# Side chains at the interface of a GrdX minibinder

The target is the GrdX protein from Bacillota.

Target sequence: MLLLTNNEKFKQIENELNSNKLNLEYQDITYIEILEKARDLIHKGYKLLTHPLYGSVKPNETLYRSVVLEEAEEFDIQSLLLIEEAIVTAEKFKKNKMTPNWTESVKDDFRVIDFDLIKKTIDRIFQ

Starting minibinder sequence: SMYEIMEKRRRILAALINYLDDWLNDAYFTKKEKKEIREIKKIAQSLLFDIEERGLYVSEEAVSQVIDLFSKFLIIK

Modelled complex:
Amino acid sequence: MLLLTNNEKFKQIENELNSNKLNLEYQDITYIEILEKARDLIHKGYKLLTHPLYGSVKPNETLYRSVVLEEAEEFDIQSLLLIEEAIVTAEKFKKNKMTPNWTESVKDDFRVIDFDLIKKTIDRIFQ
Amino acid sequence: SMYEIMEKRRRILAALINYLDDWLNDAYFTKKEKKEIREIKKIAQSLLFDIEERGLYVSEEAVSQVIDLFSKFLIIK
Repeated sequence: MLLLTNNEKFKQIENELNSNKLNLEYQDITYIEILEKARDLIHKGYKLLTHPLYGSVKPNETLYRSVVLEEAEEFDIQSLLLIEEAIVTAEKFKKNKMTPNWTESVKDDFRVIDFDLIKKTIDRIFQ
Repeated sequence: SMYEIMEKRRRILAALINYLDDWLNDAYFTKKEKKEIREIKKIAQSLLFDIEERGLYVSEEAVSQVIDLFSKFLIIK
């Protein structure tokens, strides 16, 4: 399984993630680019385990996106439909709103919220 | 400090409420799921009101329980 994220806080728990056979794929890229990479992985035979629309895709409410994927036995059309809708929605909001120039303190708040949500979701997956 | 701790909890609750509002406007979630999302929003709003309007202590565990309720909707079935 793979955790694809632009949230650097997940680096702090990489050993814990690896112990659950969840490989960390961290990239310093935009949240829309994370969604696009997830789409590429789905075309390569991955499926989504987590919802790509968790939290918000609005540029004034988040900078971070984290998705859990797993290799599937066959192409997963449901994952493709979910990720395509997420990308369309995110691009629509980006076109209509500018990303604020956030301070580092505010960016850290976004990282913490994303981390808390996804960490609890991962814990549920491995329960 | 206690002030900094409660300010962080306030910001987390405010962000979660915004996220739930976005979900209620999203066609992906079913009518049944949106009913559950509205109940989670009411809980988060009550905790936020306790901090902002009543000056009450809201525990880390209370915020964590709201986050845990959110995490249910993140797993694809």

Every structure and binding outcome described here is computed, and none has been measured.

## The hydrophobic centre and the binder's tail

What happens when the starting binder takes two larger side chains, Ala15→Ile in helix 1 and Phe70→Trp in helix 3?

Result: Predicted affinity increases greatly, and this variant becomes the reference, the design on which further mutations are made and judged. Ala15 only grazes target Ile113, whereas isoleucine rests against target Phe110 and Ile113. Trp70 keeps the contact with target Leu117 and also reaches Ile113. Better coverage of this hydrophobic patch probably helps, though neither mutation can be credited alone.

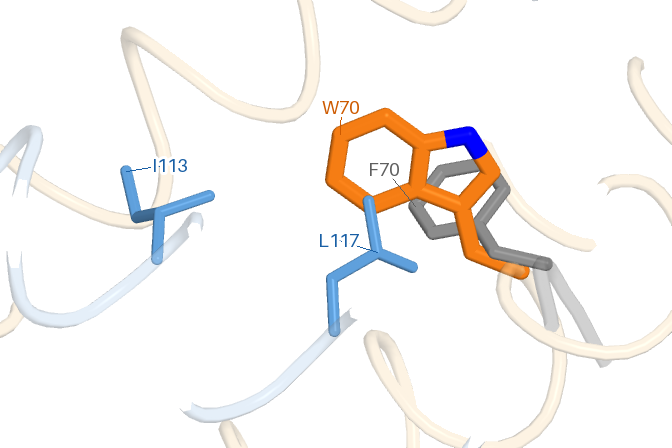
Phe70→Trp beside target Ile113 and Leu117, with the old side chain gray, the new one orange and target residues blue. Only one of the repeated predictions is pictured each time, with dashes for its possible hydrogen bonds; a bond that most other predictions lack is treated as absent in the text.

What about shortening two side chains, with Gln65→Asn in helix 3 and Ile76→Val in the tail?

Result: The predicted effect is positive, and both mutations join the reference. Position 65 has no lasting target contact in either form. Val76 loses target His51 but still lies against Leu48, Leu49, Thr50 and Leu82, keeping the backbone hydrogen bond to Leu49. These contacts do not explain the gain.

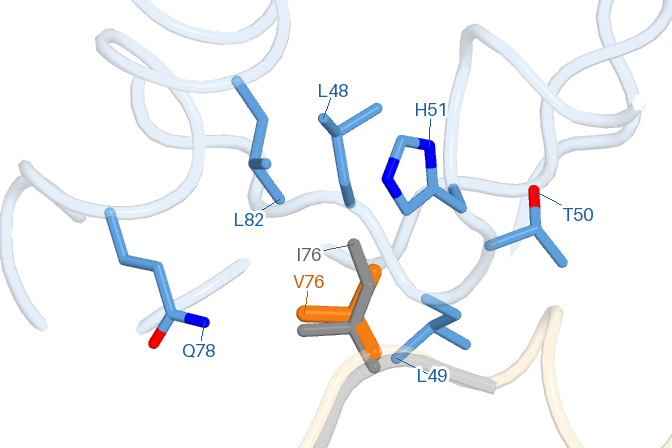
Ile76→Val among target Leu48, Leu49, Thr50, His51 and Leu82.

## Around the target's His51 and Tyr54

How does the binder respond to Trp23→Gln in helix 1 with Lys72→Glu in helix 3?

Result: Predicted affinity is about the same, so the reference stays. Gln23 gives up packing against target Tyr54, and its hydrogen bond shifts from the backbone of target Leu53 to that of Tyr54. Glu72 settles closer to target Arg124. The changes may offset each other, or both may matter little.

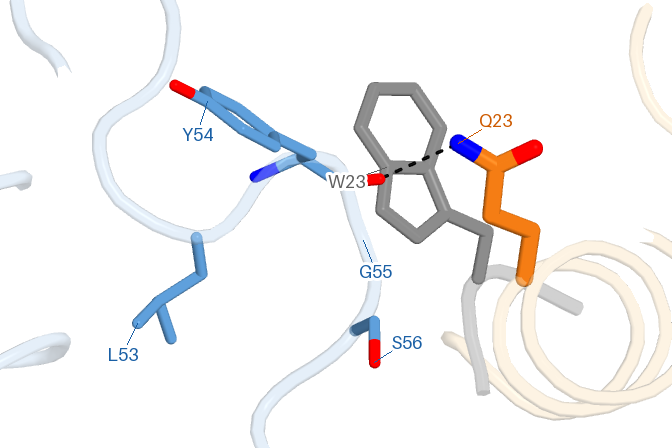
Trp23→Gln beside target Leu53, Tyr54, Gly55 and Ser56.

Does adding a hydroxyl in the loop after helix 1, Phe29→Tyr, matter?

Result: The predicted effect is neutral, and the mutation is not kept. Phe29 has no steady partner here, and tyrosine merely brushes target His51.

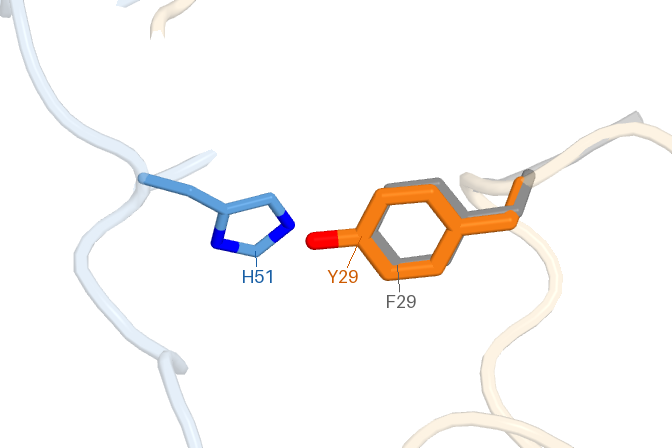
Phe29→Tyr near target His51.

## The binder's helices and adjoining loops

What does a positive charge do in helix 3, through Ile67→Lys?

Result: Predicted affinity decreases sharply, so Ile67 stays. Isoleucine lies against target Asp116 and Leu117. Lysine keeps both and forms a salt bridge with Asp116, yet binder Leu16 and Tyr19 lose packing. Placing a charge beside a hydrophobic patch likely costs more than the salt bridge repays.

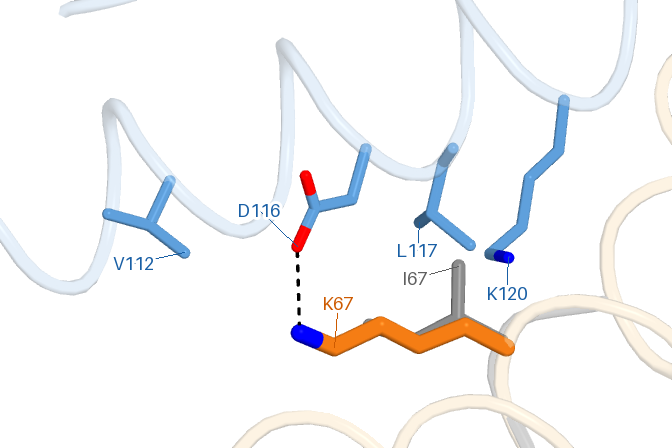
Ile67→Lys with target Val112, Asp116, Leu117 and Lys120.

What if helix 1 sheds two charges, with Lys8→Met and Asp22→Tyr?

Result: The predicted effect is strongly negative, and the pair is dropped. Methionine cannot replace the salt bridges from Lys8 to target Asp108 and Asp109. Position 22 leaves target Val57 for Leu53 and Thr89. Lost charge pairing is a plausible cause, but the bulky tyrosine may contribute.

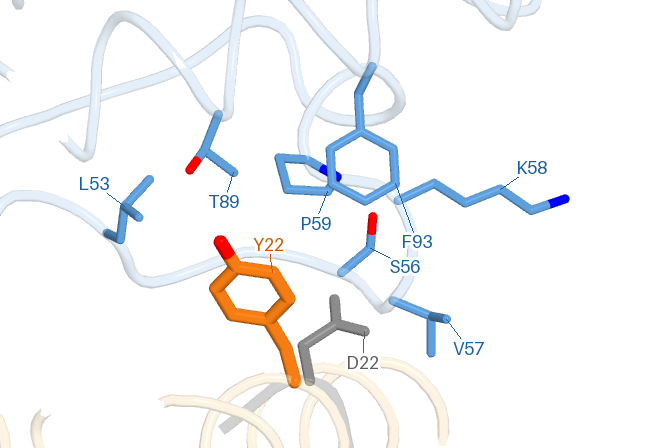
Asp22→Tyr with target residues including Leu53, Val57, Lys58 and Thr89.

How does Lys8→Arg fare alongside Val76→Pro in the tail?

Result: There is a large decrease in predicted affinity, and the reference stands. Arginine preserves the salt bridges to target Asp108 and Asp109. Proline, which has no backbone NH, loses the hydrogen bond to target Leu49 as well as the contact with Leu48. That makes proline the likelier cause, although this step does not isolate it.

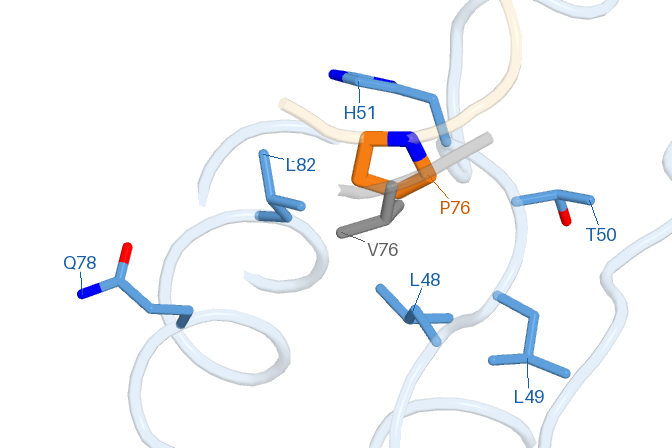
Val76→Pro among target Leu48, Leu49, Thr50 and Leu82.

What follows from Asp68→Leu and Ser71→Thr, a turn apart on helix 3?

Result: Predicted affinity decreases greatly, and neither is retained. Leu68 still touches target Lys120 but cannot form the salt bridge with Arg124. Thr71 keeps serine's contacts with target Lys120, Thr121 and Arg124. The missing charge may be responsible, as may threonine's branched shape, which suits helices poorly.

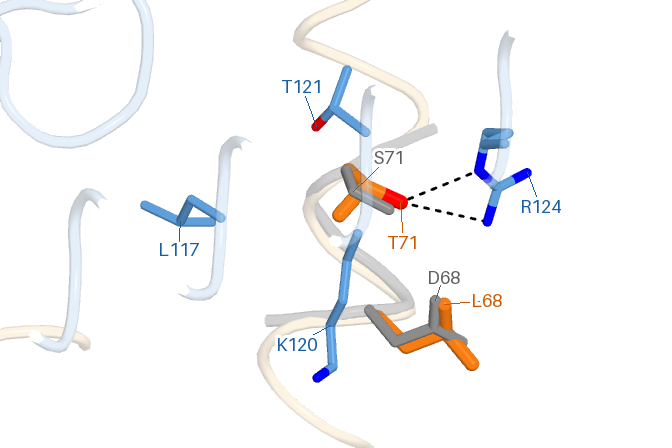
Ser71→Thr and Asp68→Leu facing target Leu117, Lys120, Thr121 and Arg124.

What happens when the binder's loop loses a ring, in Tyr28→Ala?

Result: Predicted affinity hardly moves, and the reference keeps Tyr28. The ring leans on target His51 and Leu82, while alanine holds neither. Those contacts appear dispensable, perhaps because binder Val76 picks up target His51.

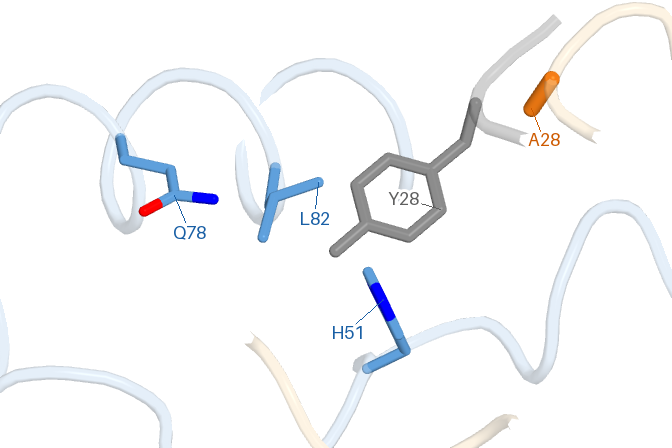
Tyr28→Ala near target His51, Gln78 and Leu82.

How do the helix 1 neighbours Asn18→Asp and Tyr19→Trp behave together?

Result: The predicted effect is negative, so both are set aside. Position 18 has no stable contact before or after. Tyr19 meets target Gly55 and Phe110, and tryptophan adds Ser56, Thr62 and Ile113. The contacts leave the decrease unexplained, and touching more of the target need not mean fitting it better.

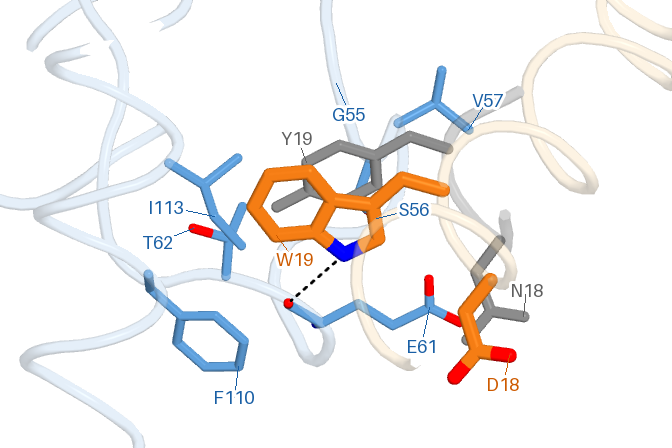
Tyr19→Trp and Asn18→Asp with target residues including Gly55, Ser56, Thr62, Phe110 and Ile113.

What do two rings on helix 3, Asp68→His and Ser71→Tyr, bring?

Result: Predicted affinity decreases steeply, leaving the reference as it is. His68 loses both the salt bridge and the backbone hydrogen bond to target Arg124. Tyr71 retains serine's contacts and adds packing against that arginine, but binder Ser64 loses its hydrogen bond to target Lys120. Both steps that remove Asp68 fare badly, which suggests its charge matters, though both also enlarge position 71.

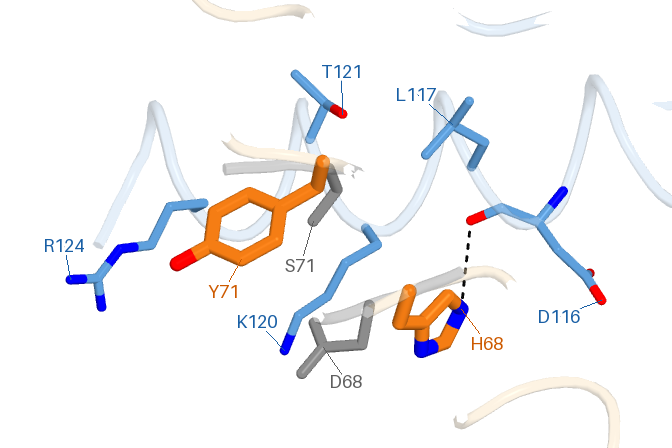
Ser71→Tyr and Asp68→His facing target Lys120, Thr121, Arg124 and their neighbours.

Where does Ile12→Val in helix 1 lead when paired with Lys72→Asp in helix 3?

Result: The predicted effect is large and negative, and neither is carried forward. Valine keeps target Ile113 but no longer reaches Asp109, while Asp72 gains a salt bridge with target Arg124. Since glutamate at position 72 is tolerated in an earlier pair, suspicion falls on the shorter Val12, though aspartate may also unsettle helix 3.

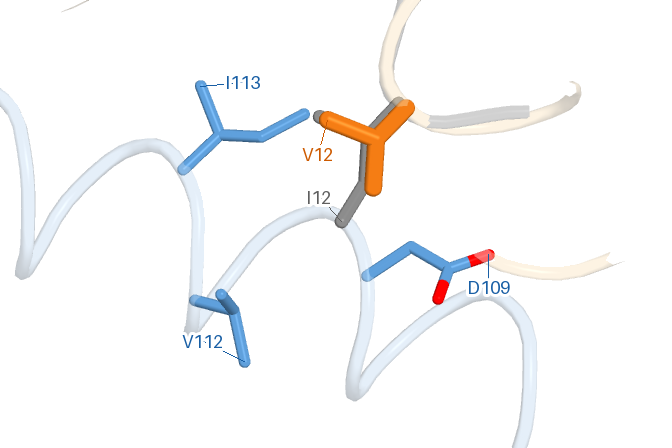
Ile12→Val beside target Asp109, Val112 and Ile113.

What does an aliphatic side chain do in place of a helix 1 ring, in Tyr19→Leu?

Result: Predicted affinity decreases, and Tyr19 remains. Leucine sits against target Ser56 and Val57 instead of Gly55 and Phe110. Taken with the tryptophan variant, this suggests that tyrosine's size and shape suit the space between the target's loop and helix.

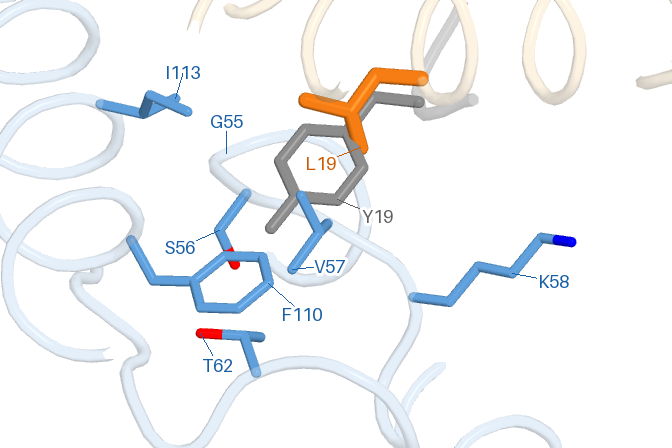
Tyr19→Leu with target residues including Gly55, Ser56, Val57 and Phe110.

And what of a similar exchange in helix 3, Trp70→Met?

Result: Predicted affinity increases, and Met70 enters the reference. Tryptophan rests on target Leu117, which methionine only skims. Elsewhere, binder Trp23 gains a hydrogen bond to the backbone of target Tyr54, and binder Asp26 gains one to target Ser56. A slimmer, flexible side chain may let the binder settle against that loop. This also hints that Ile15 drives the gain in the first step.

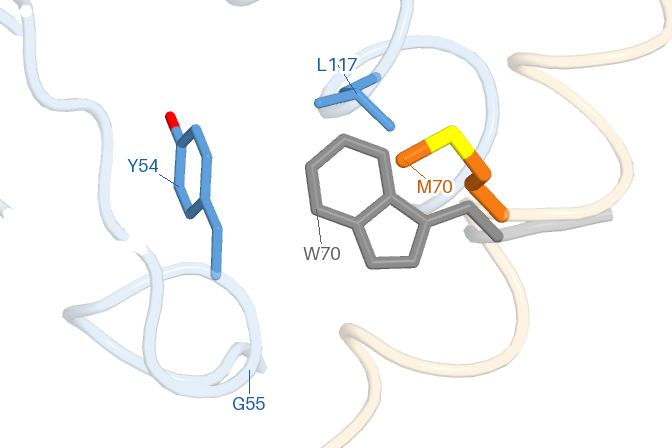
Trp70→Met near target Tyr54, Gly55 and Leu117.

## The rim and the polar contacts

Does reversing a charge on helix 2, Lys31→Glu, register?

Result: Predicted affinity is essentially unchanged, as is the reference. Neither side chain makes a lasting contact with the target.

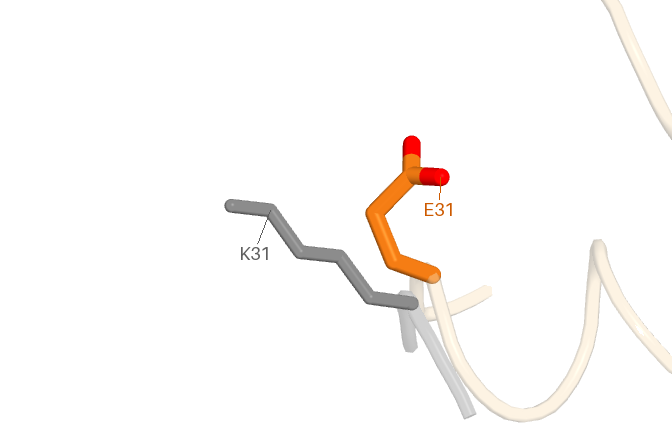
Lys31→Glu, with no target residue close enough to draw.

What comes of Met6→Gln in helix 1 together with Phe29→Tyr in the loop?

Result: The predicted effect is neutral, and the pair is not adopted. Position 6 engages the target in neither form. Phe29 now lies against target Gly55, and tyrosine gives up that contact at no apparent cost.

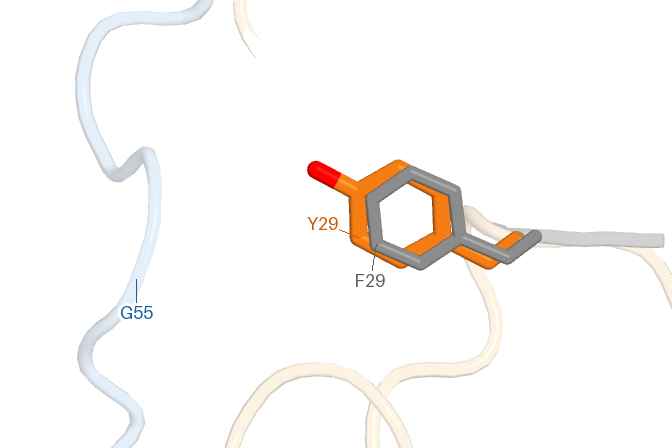
Phe29→Tyr near target Gly55.

How does helix 3 take Ser71→Asn alone?

Result: Predicted affinity decreases, so serine stays. Asparagine keeps the same contacts with target Lys120, Thr121 and Arg124, but binder Asp26 and Phe29 lose hold of target Ser56 and Gly55, respectively. A larger residue here may shift the whole binder, an inference that also fits the threonine and tyrosine variants.

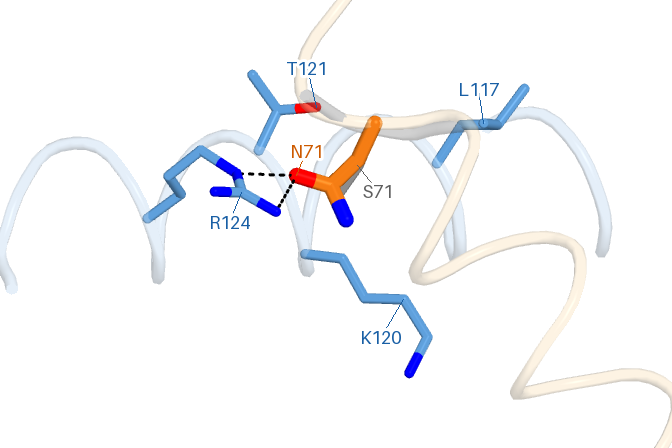
Ser71→Asn facing target Leu117, Lys120, Thr121 and Arg124.

What does Phe29→Tyr do by itself, now that Met70 is present?

Result: Predicted affinity holds about level, and Phe29 is retained. The contact with target Gly55 disappears again, so it seems to contribute little.

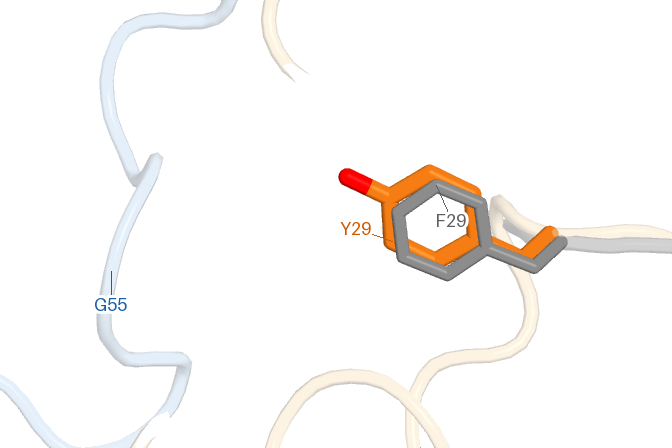
Phe29→Tyr beside target Gly55.

What happens with Lys8→Leu in helix 1 and Lys77→Arg at the tip of the tail?

Result: The predicted effect is negative, and the reference is kept. Arg77 gains a backbone hydrogen bond with target Gln78, while Leu8 forfeits the salt bridges to target Asp108 and Asp109. As with methionine, a hydrophobic side chain seems a poor partner for this acidic patch.

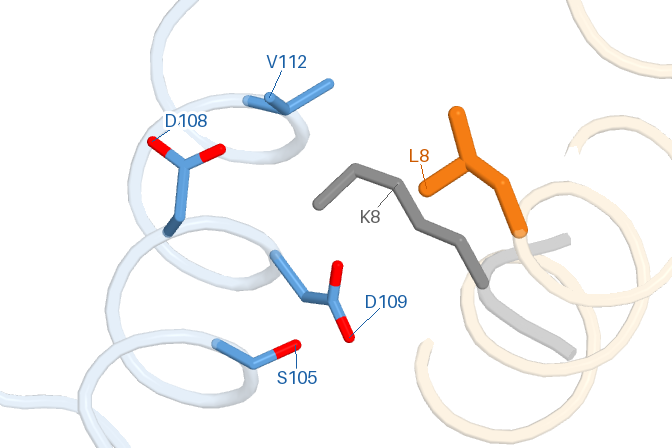
Lys8→Leu beside target Ser105, Asp108, Asp109 and Val112.

## The whole interface

The best design overall carries Ala15→Ile, Gln65→Asn, Phe70→Met and Ile76→Val, and its predicted affinity is far above that of the start.

Its sequence: SMYEIMEKRRRILAILINYLDDWLNDAYFTKKEKKEIREIKKIAQSLLFDIEERGLYVSEEAVSNVIDLMSKFLIVK

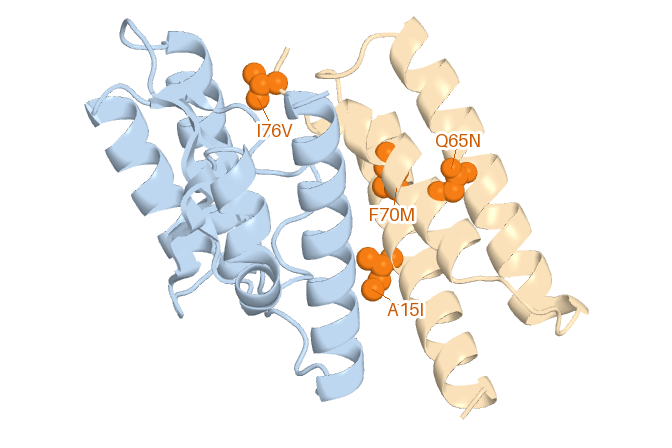
The final complex, with the target pale blue, the binder pale orange and side chains that differ from the start as orange spheres.

The predictions favor a hydrophobic centre, with binder Ile12, Ile15, Leu16, Ile67 and Leu74 covering target Phe110, Ile113 and Leu117. Nearby on the binder, they prefer methionine to tryptophan at position 70 and tyrosine at position 19. In the tail, they favor a small hydrophobic residue at 76 whose backbone can hydrogen bond with target Leu49.

Around that centre they favor complementary charges, with binder Lys8 facing target Asp108 and Asp109 and binder Asp68 facing target Arg124, although this evidence comes from paired mutations. A small serine does best at binder position 71, while positions 6, 28, 29 and 31 tolerate the substitutions tried.

The changes to avoid in the binder, according to the predictions, are lysine at 67, leucine at 19 and a larger residue at 71. Less certainly, they also include proline at 76, tryptophan at 19, a shorter side chain at 12 and loss of the charge at 8 or 68.